A proline sat at the heart of this site, on a loop of the UPF0319 protein YccT from Salmonella paratyphi A, with the side chains of a nanobody gathered around it. None of these binders was made or tested; structures and outcomes alike were computed.

The target: TTLRLSNEVDLLVLDGKKVSSSLLRGAESIELENGPHQLVFRVEKTIRLPGNEERLYISPPLVISFDTQLISQVNFQLPRLENEREASHFNAAPRLALLDGDAMPIPVKLDILAITSTAKVVDYEIETERYNKSAKRASLPQFATMMADDSTLLSDVSELDTVPPQSQTLTEQRLKYCFRLADPQTRHHFLQWAEKQPPS

The starting nanobody: QVQLVESGGGLVQAGGSLRLSCAASGSTSGIFLMGWYRQAPGKQRELVAAISNDGDTKYGDFVKGRFTISRGNAKNTVYLQMNSLSVEDTAVYYCAAYSFGVEQGADRYWGQGTQVTVSS

Structure prediction before any mutation:
């Protein structure tokens, strides 16, 4: 399934894993496996102010959950966001849709990601994990498996990784996960880049 | 909260044309997508055409350039121009609208449907 990214969407977390901006910079789409998925993102848009002035509106972080089973394409459909009034309404009660390849709305669950950390820099991966453990509207517990510190098994891929005496590092697991999500062109470019990197 | 009224259906001979219209009323400010579906007896409802607020259009594969969806001057009205009709196009045609919901995702609204019958 092809997820097409809008210029107005800043993707922060994909399926419980932080998105590297350098890996996705310039990408217009991401390949997703069939099944459940979750995105954490912000909506960013230049809006008009009185007197022909403009400012950048940035939304709270949002969580959206959906299923791509039997779906070939996913596209964002954003409401009109052109002025302060529209931005204020979106900020307080965000609404948006995802469309499939036939321009049909995909069933979604949308929520605002509540940030409770007092840290200066928000770790969206940790905040998403907490969100997914809390049974909220868009929670998907299977994406709370980023637990180097927590031995709780929520669902399944990680069981295979905990059995071998030669455990993969958490970093290696994340790299493999991201690689599996990438489209073939991105995989190719990554492999070329990786072969040129020093081993240390 | 959204009401859809279709018109323009009827009986037409093969090779003929019909123009369907659909007007939305009620809480229409959140509508982002409108379109047409059809359902023949014993078959599942299928997409005929859809148009977004941005004017992007999609058509069902069976349309093959014969139908055109458009928006009227009032943005809450859509039209379906149906040309080169065949007996296989006989169905009830439903207008649909999708609105940003109060809670999440999209609310879908259906019209009552209008019968299109193509005689050979």
């Amino acid at each position: 399934t092809t997820l097409r990214l809008s210029n107005e969407v800043d993707l922060l977390v994909l399926d419980g894993k932080k998105v590297s901006s350098s890996l996705l910079r310039g990408a217009e789409s991401i390949e997703l496996e069939n099944g459940p998925h979750q995105l954490v993102f912000r909506v960013e848009k230049t809006i008009r102010l009185p007197g022909n002035e403009e400012r950048l509106y940035i939304s709270p972080p949002l969580v959206i959950s959906f299923d791509t089973q039997l779906i070939s394409q996913v596209n964002f459909q954003l409401p009109r966001l052109e002025n302060e009034r529209e931005a204020s309404h979106f900020n307080a009660a965000p609404r948006l849709a995802l469309l499939d390849g036939d321009a049909m709305p995909i069933p979604v669950k949308l929520d605002i990601l509540a940030i409770t950390s007092t840290a200066k820099v928000v770790d969206y991966e940790i905040e998403t994990e907490r969100y997914n453990k809390s049974a909220k509207r868009a929670s998907l517990p299977q994406f709370a498996t980023m637990m180097a510190d927590d031995s709780t098994l929520l669902s399944d891929v990680s069981e295979l990784d905990t059995v071998p005496p030669q455990s993969q590092t958490l970093t290696e697991q994340r790299l493999k996960y991201c690689f599996r999500l990438a489209d073939p062109q991105t995989r190719h470019h990554f492999l070329q880049w990786a072969e040129k990197q020093p081993p240390s | 909260q959204v009401q859809l009224v279709e018109s323009g259906g009827g009986l037409v001979q093969a090779g003929g044309s019909l123009r369907l219209s659909c007007a939305a009323s009620g809480s229409t400010s959140g509508i982002f997508l409108m379109g047409w579906y059809r359902q023949a007896p014993g078959k599942q409802r299928e997409l005929v055409a859809a148009i977004s607020n941005d004017g992007d259009t999609k058509y069902g594969d069976f349309v093959k350039g014969r139908f055109t969806i458009s928006r009227g001057n009032a943005k809450n009205t859509v039209y379906l121009q149906m040309n080169s009709l065949s007996v296989e196009d006989t169905a009830v045609y439903y207008c649909a609208a999708y609105s940003f919901g109060v809670e999440q995702g999209a609310d879908r609204y259906w019209g009552q449907g209008t019968q299109v019958t193509v005689s050979s």

Numbering ran sequentially along each chain, without an antibody scheme. That proline, target Pro105, met binder Phe32 and Leu33 from CDR1 and Tyr98 and Ala106 from CDR3. Each design was built on the best so far, the incumbent, and compared with it.

## Design 1: Lys58Asn

The Lys58Asn substitution was neutral with respect to predicted affinity. In CDR2, the lysine had hydrogen-bonded to the backbone of target Gly101 and rested against Asp102. Asparagine bonded to the Asp102 backbone instead, apparently an even trade, and was not kept.

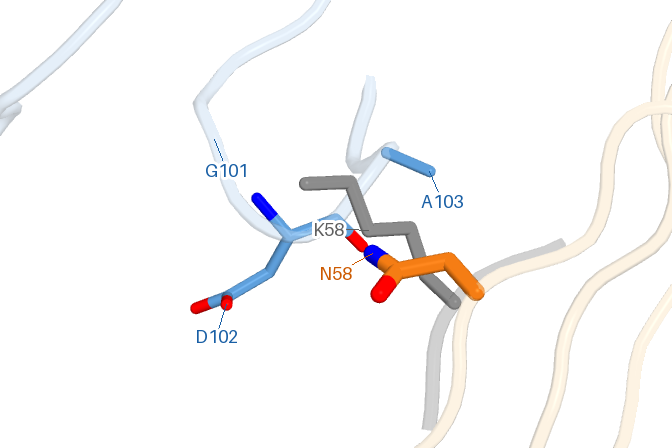
Lys58Asn, with the old side chain gray, the new one orange, and target Gly101, Asp102 and Ala103 blue. These views use one predicted model apiece and draw its polar contacts as dashes; the discussion ignores those that don't recur across predictions.

## Design 2: Phe100Thr

The predicted effect of Phe100Thr on binding was severely detrimental. The CDR3 phenylalanine had nestled among target Gln77, Pro79, Arg95 and Leu96. With threonine, probably too small and polar for that patch, the binder could not be placed reliably.

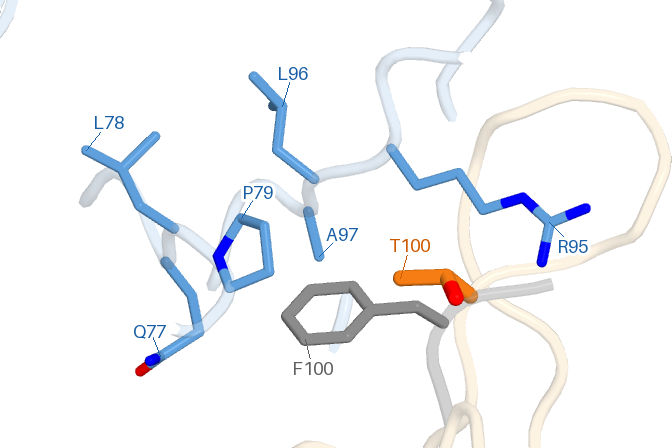
Phe100Thr among target Gln77, Pro79, Arg95 and Leu96.

## Design 3: Lys58Gln

Lys58Gln was a large regression from the incumbent in modelled binding. Lysine had reached target Gly101 and Asp102, but glutamine gave no trustworthy pose, so the contacts could not explain the drop.

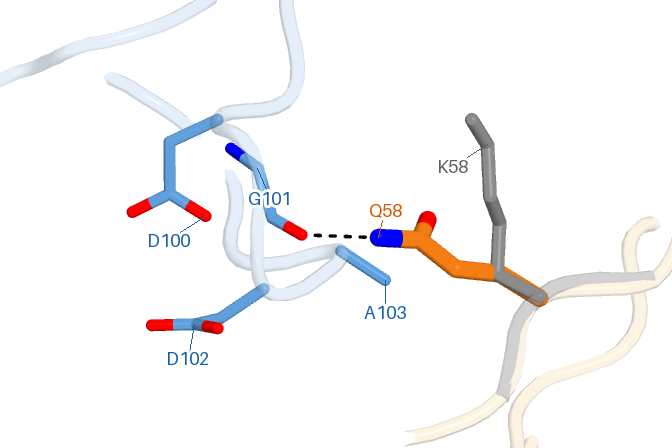
Lys58Gln near target Gly101 and Asp102, with the old binder laid onto the new pose.

## Design 4: Gly30Asp

Let's talk about Gly30Asp. It helped predicted binding. The CDR1 glycine had made no lasting contact, whereas aspartate formed a salt bridge with target Arg95, a pairing of opposite charges that plausibly explained the gain. Binder Glu103 also settled against target Arg137, and this design became the incumbent.

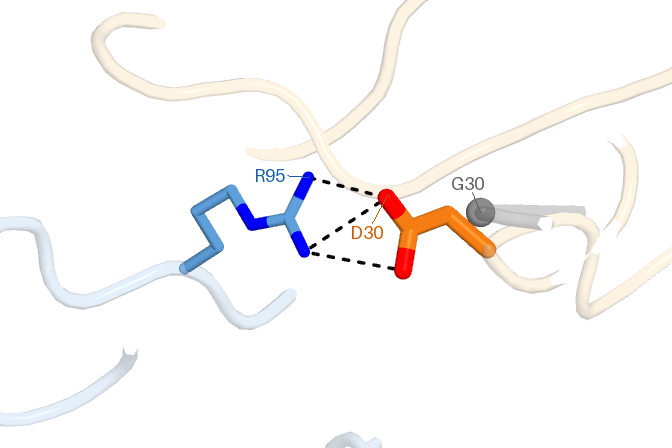
Gly30Asp beside target Arg95.

## Design 5: Val102Pro

The Val102Pro substitution reduced predicted affinity. Valine had leaned on target Arg95, while proline found no steady partner. Binder Tyr37 and Leu47 also lost target Met104, and binder Phe100 lost target Leu78. Proline restricts the backbone, and in this setting it may have bent CDR3 unfavorably.

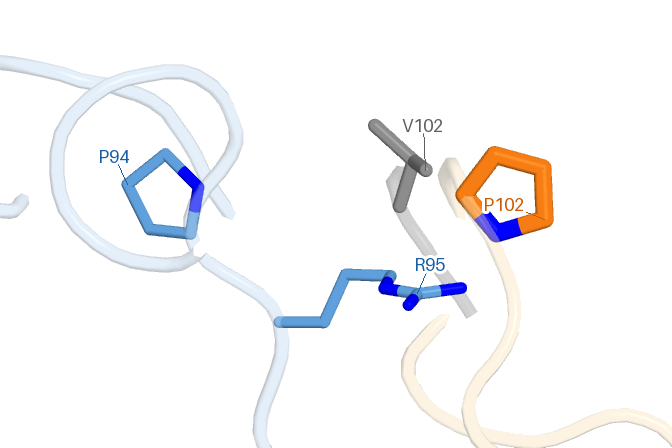
Val102Pro beside target Pro94 and Arg95.

## Design 6: Phe32Val/Leu33Val/Phe100Tyr

The computed effect of Phe32Val/Leu33Val/Phe100Tyr on binding was strongly detrimental. The original side chains had covered a stretch from target Gln77 and Pro79 across to Leu99, Met104 and Pro105. Afterward, no convincing pose emerged. Lost hydrophobic bulk in CDR1 was a possible cause, though no mutation was isolated here.

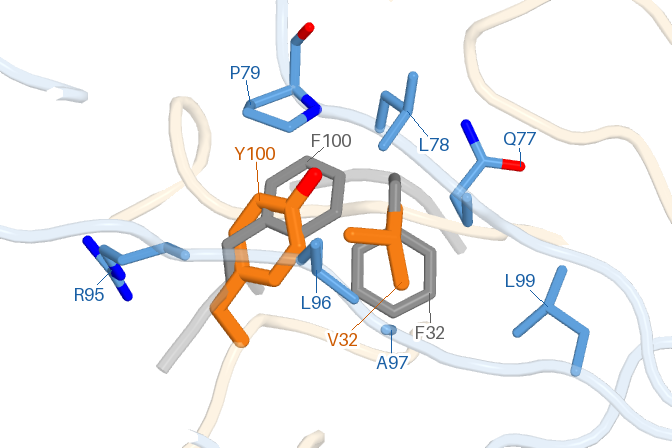
Phe100Tyr and Phe32Val with target Gln77, Pro79, Arg95 and Leu99.

## Design 7: Glu103Tyr/Gln104Tyr/Arg108Pro

Glu103Tyr/Gln104Tyr/Arg108Pro was a regression in predicted binding. Binder Tyr103 still touched target Arg137, but lacked the glutamate's salt bridge to it and its backbone bond to target Leu110. Tyr104 lay against target Pro105 and Val108, where glutamine had only grazed Val108, and binder position 108 had no steady contact either way. Binder Phe32 and Tyr37 also lost packing, so the losses may have outweighed the gains.

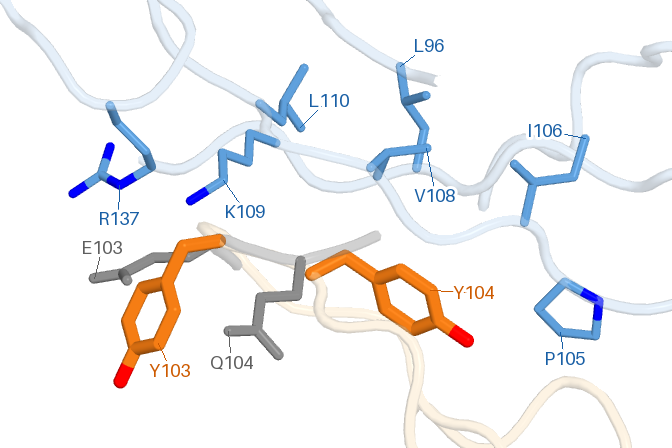
Gln104Tyr and Glu103Tyr with target Pro105, Val108, Leu110 and Arg137.

## Design 8: Lys58Gln/Tyr98Leu/Val102Pro

Let's turn to Lys58Gln/Tyr98Leu/Val102Pro. It helped modelled binding. Binder position 58 exchanged a salt bridge with target Asp102 for a hydrogen bond to the Gly101 backbone. Leu98 touched target Leu99 and Pro105, where tyrosine had touched Met104 and Pro105, and Pro102 again gave up target Arg95. Framework Tyr37 gained hydrogen bonds to the backbone of target Asp102 and Ala103.

Two of these mutations had hurt on their own. Perhaps the smaller leucine let the target loop settle differently, but Tyr98Leu was never tried alone. All three were carried forward.

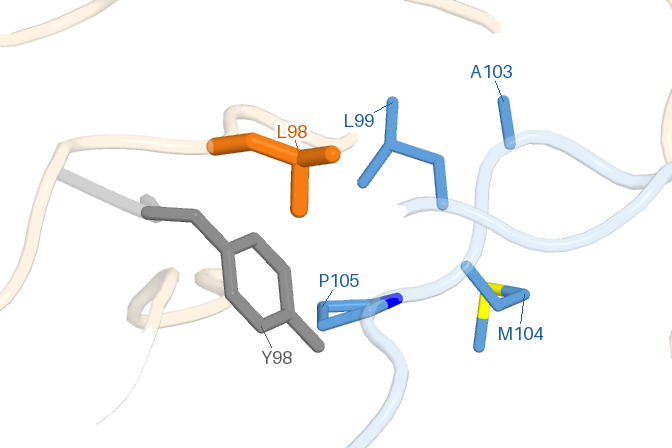
Tyr98Leu among target Leu99, Ala103, Met104 and Pro105.

## Design 9: Glu103Tyr

The Glu103Tyr substitution left predicted affinity about the same. Glutamate by now had no steady contact. Tyrosine reached target Ala93, Pro94, Leu110, Asp111 and Arg137 and added backbone hydrogen bonds, while binder Ala106 lost target Pro105. Why the added contacts brought no benefit was unclear, and glutamate stayed.

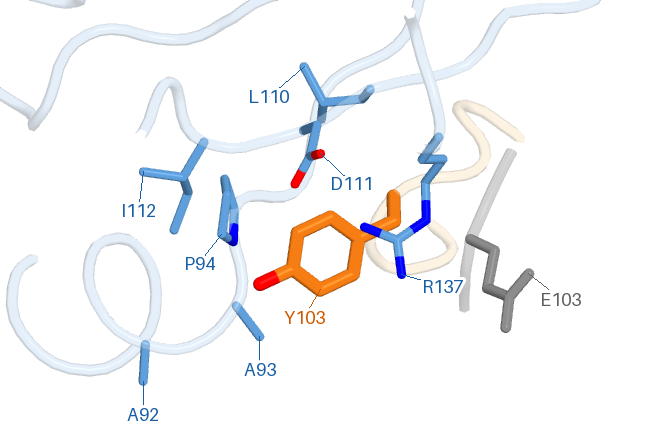
Glu103Tyr with target Ala93, Pro94, Leu110, Asp111 and Arg137.

## Design 10: Arg108Pro

The predicted effect of Arg108Pro on binding was favorable. Arginine had lain against target Met104 and Pro105; proline kept only Pro105, and binder Leu98 lost target Leu99. The contacts did not explain the gain, though proline may have steadied CDR3 or removed a positive charge near target Arg180. It joined the incumbent.

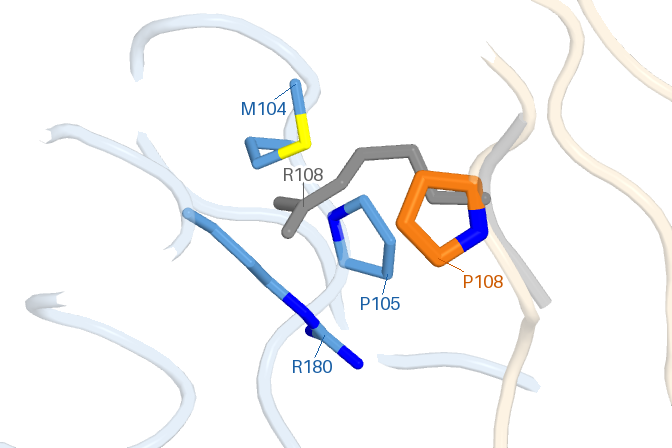
Arg108Pro near target Met104, Pro105 and Arg180, with the old binder laid onto the new pose.

## Design 11: Asp30Glu

Asp30Glu brought no real change from the incumbent in computed binding. Both acids formed the salt bridge with target Arg95, suggesting that charge mattered more than length. Some CDR3 packing slipped, and aspartate stayed.

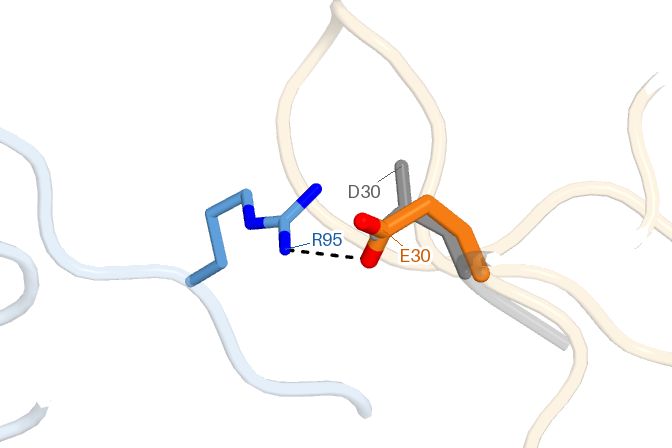
Asp30Glu beside target Arg95.

## Design 12: Asp30Gly/Gln58Lys/Pro108Ala

Consider Asp30Gly/Gln58Lys/Pro108Ala. It hardly changed predicted binding. Glycine gave up the bridge to target Arg95, while lysine preserved the bond to target Gly101 and alanine the contact with Pro105. Framework Arg45 picked up target Leu181 and Ala182, possibly in compensation. The bridge thus seemed dispensable in this combination, and the incumbent stood.

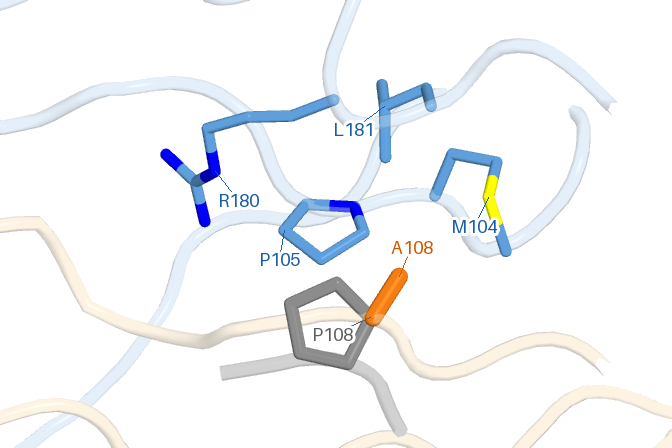
Pro108Ala with target Met104, Pro105, Arg180 and Leu181.

## Design 13: Phe100Tyr

The Phe100Tyr substitution was neutral for predicted affinity. The pose shifted, but tyrosine retained the ring's contacts and added hydrogen bonds to target Gln77 and the Leu78 backbone. Although not kept, it suggested that either ring fitted, and turned suspicion in design 6 toward the CDR1 mutations.

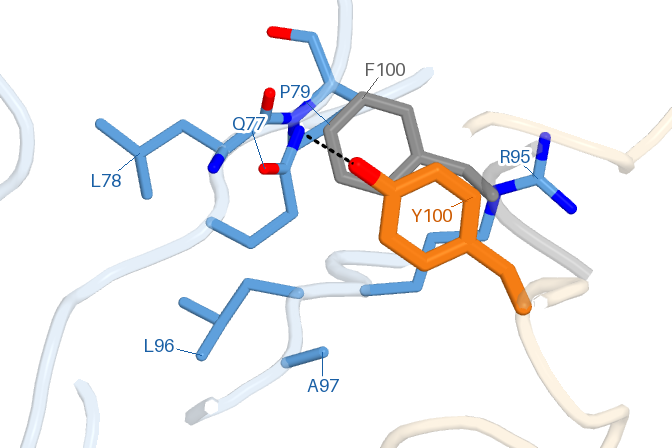
Phe100Tyr among target Gln77, Leu78, Pro79, Arg95 and Leu96.

## Design 14: Asp107Ile

The modelled effect of Asp107Ile on binding was neutral. Neither side chain held a steady target contact, which probably explained why so large a chemical change mattered so little. Aspartate remained.

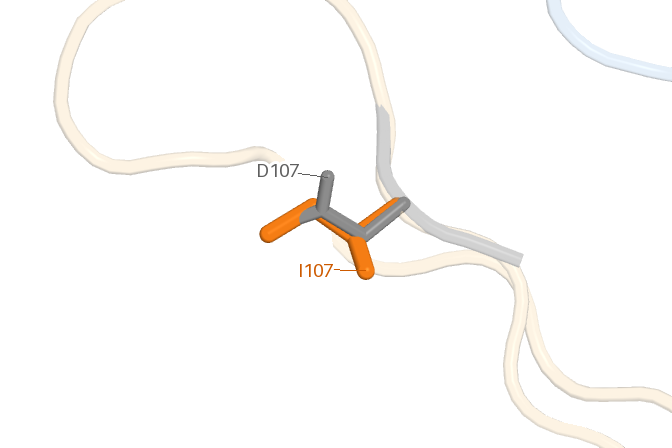
Asp107Ile, with no target residue close enough to be drawn.

## Design 15: Asp30Tyr/Phe32Val/Gln104Tyr

Asp30Tyr/Phe32Val/Gln104Tyr was a regression from the incumbent in predicted binding. Binder Tyr30 lost the bridge to target Arg95, and Val32 kept target Gln77 but no longer reached Leu99. In a shifted pose, Tyr104 left target Arg137 for Val108 and hydrogen-bonded to Gln166, Gln168 and Gln173. Those gains apparently failed to cover the losses.

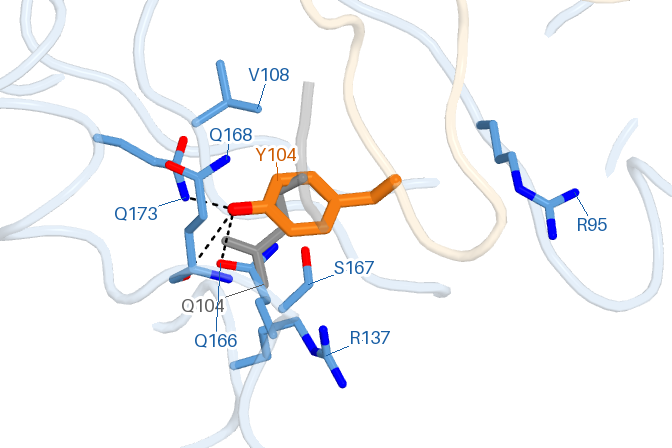
Gln104Tyr with target Val108, Arg137, Gln166, Gln168 and Gln173.

## Design 16: Asp30Tyr/Phe100Leu/Gly105Trp

Let's look at Asp30Tyr/Phe100Leu/Gly105Trp. It badly hurt predicted binding. Tyr30 merely brushed target Arg95, and Leu100 lost the ring's reach to target Gln77 and Pro79. Where glycine had skimmed the surface, tryptophan pressed against target Pro107, Lys176, Tyr177 and Arg180. The pose moved, perhaps to accommodate that bulk, but the blame could not be divided.

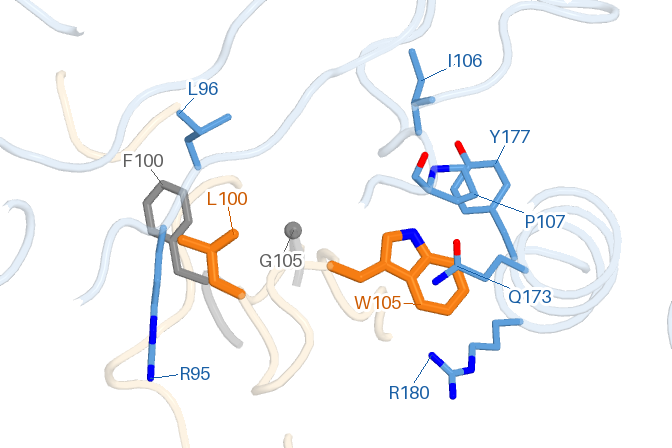
Phe100Leu and Gly105Trp with target Arg95, Leu96, Pro107, Tyr177 and Arg180.

## Design 17: Phe100Met/Gly105Phe/Pro108Asp

Together, Phe100Met/Gly105Phe/Pro108Asp reduced predicted affinity. Methionine held target Arg95 and Leu96 but likewise lost Gln77 and Pro79. As the pose shifted, Phe105 met target Thr169 and Gln173, and Asp108 traded target Pro105 for Met104 and a salt bridge with Arg180. The missing ring at 100 and added bulk at 105 were again plausible causes, neither isolated.

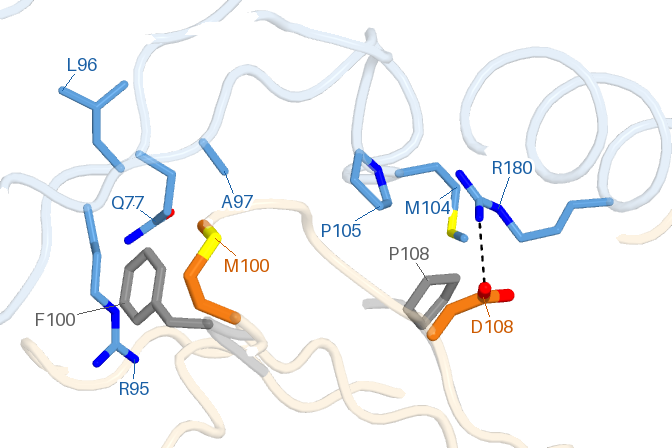
Phe100Met and Pro108Asp with target Gln77, Arg95, Leu96, Met104 and Arg180.

## Design 18: Gln104Leu

The computed effect of Gln104Leu on binding was favorable. Glutamine had rested on target Arg137. Leucine instead lay against target Pro107 and Lys109, and its backbone hydrogen-bonded to that of target Val108. Binder Pro102 gained a backbone bond to target Arg137. A nonpolar side chain probably suited the proline ring and the lysine's hydrocarbon stem, helping CDR3 align with the target strand. The mutation was kept.

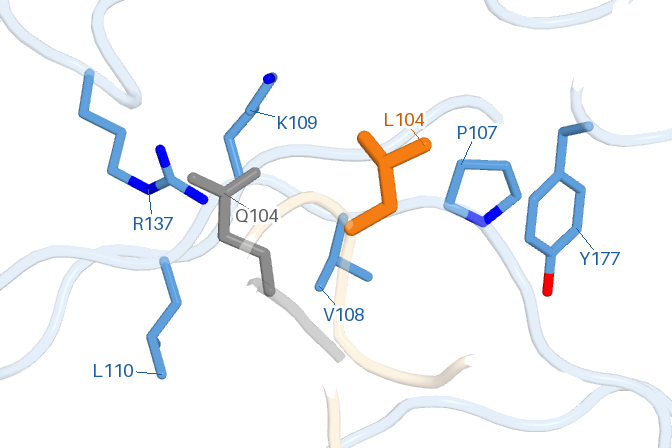
Gln104Leu with target Pro107, Val108, Lys109 and Arg137.

## What the target favored

Design 18 was the best overall, with far better predicted binding than the start. It carried Gly30Asp/Lys58Gln/Tyr98Leu/Val102Pro/Gln104Leu/Arg108Pro, and its interface was modelled with confidence.

Its sequence: QVQLVESGGGLVQAGGSLRLSCAASGSTSDIFLMGWYRQAPGKQRELVAAISNDGDTQYGDFVKGRFTISRGNAKNTVYLQMNSLSVEDTAVYYCAALSFGPELGADPYWGQGTQVTVSS

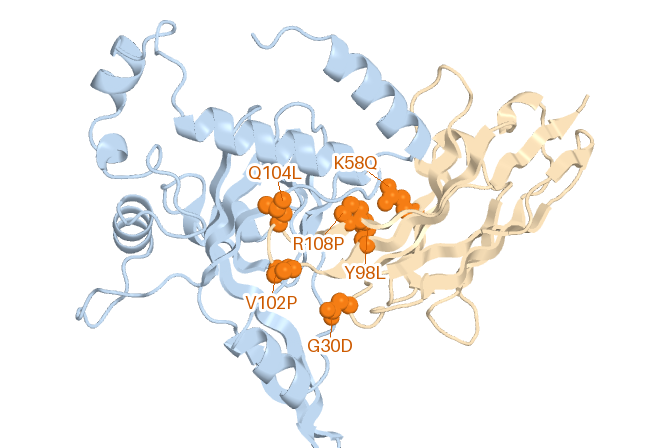
The whole final complex, with the target pale blue, the binder pale orange, and side chains that differ from the start as orange spheres.

The predictions favored a hydrophobic core: an aromatic ring at binder position 100 against target Pro79, Arg95 and Leu96, Phe32 over target Gln77, Ala97 and Leu99, and Leu104 beside target Pro107 and Lys109. Around target Pro105, they preferred proline to arginine at binder position 108, and supported Leu98, though only as a package with Gln58 and Pro102.

At the polar rim, they favored an acid at binder position 30 facing target Arg95, helpful though not indispensable. Binder Tyr37 and Gln58 supplied hydrogen bonds to the target backbone from Gly101 to Ala103.

They argued most clearly against a small polar residue at binder position 100 and, from combined mutations only, against shrinking Phe32 and Leu33 or putting large rings at 105. They also cautioned against moving Gln58 or Pro102 into another binder alone, since each had lowered predicted affinity when introduced by itself.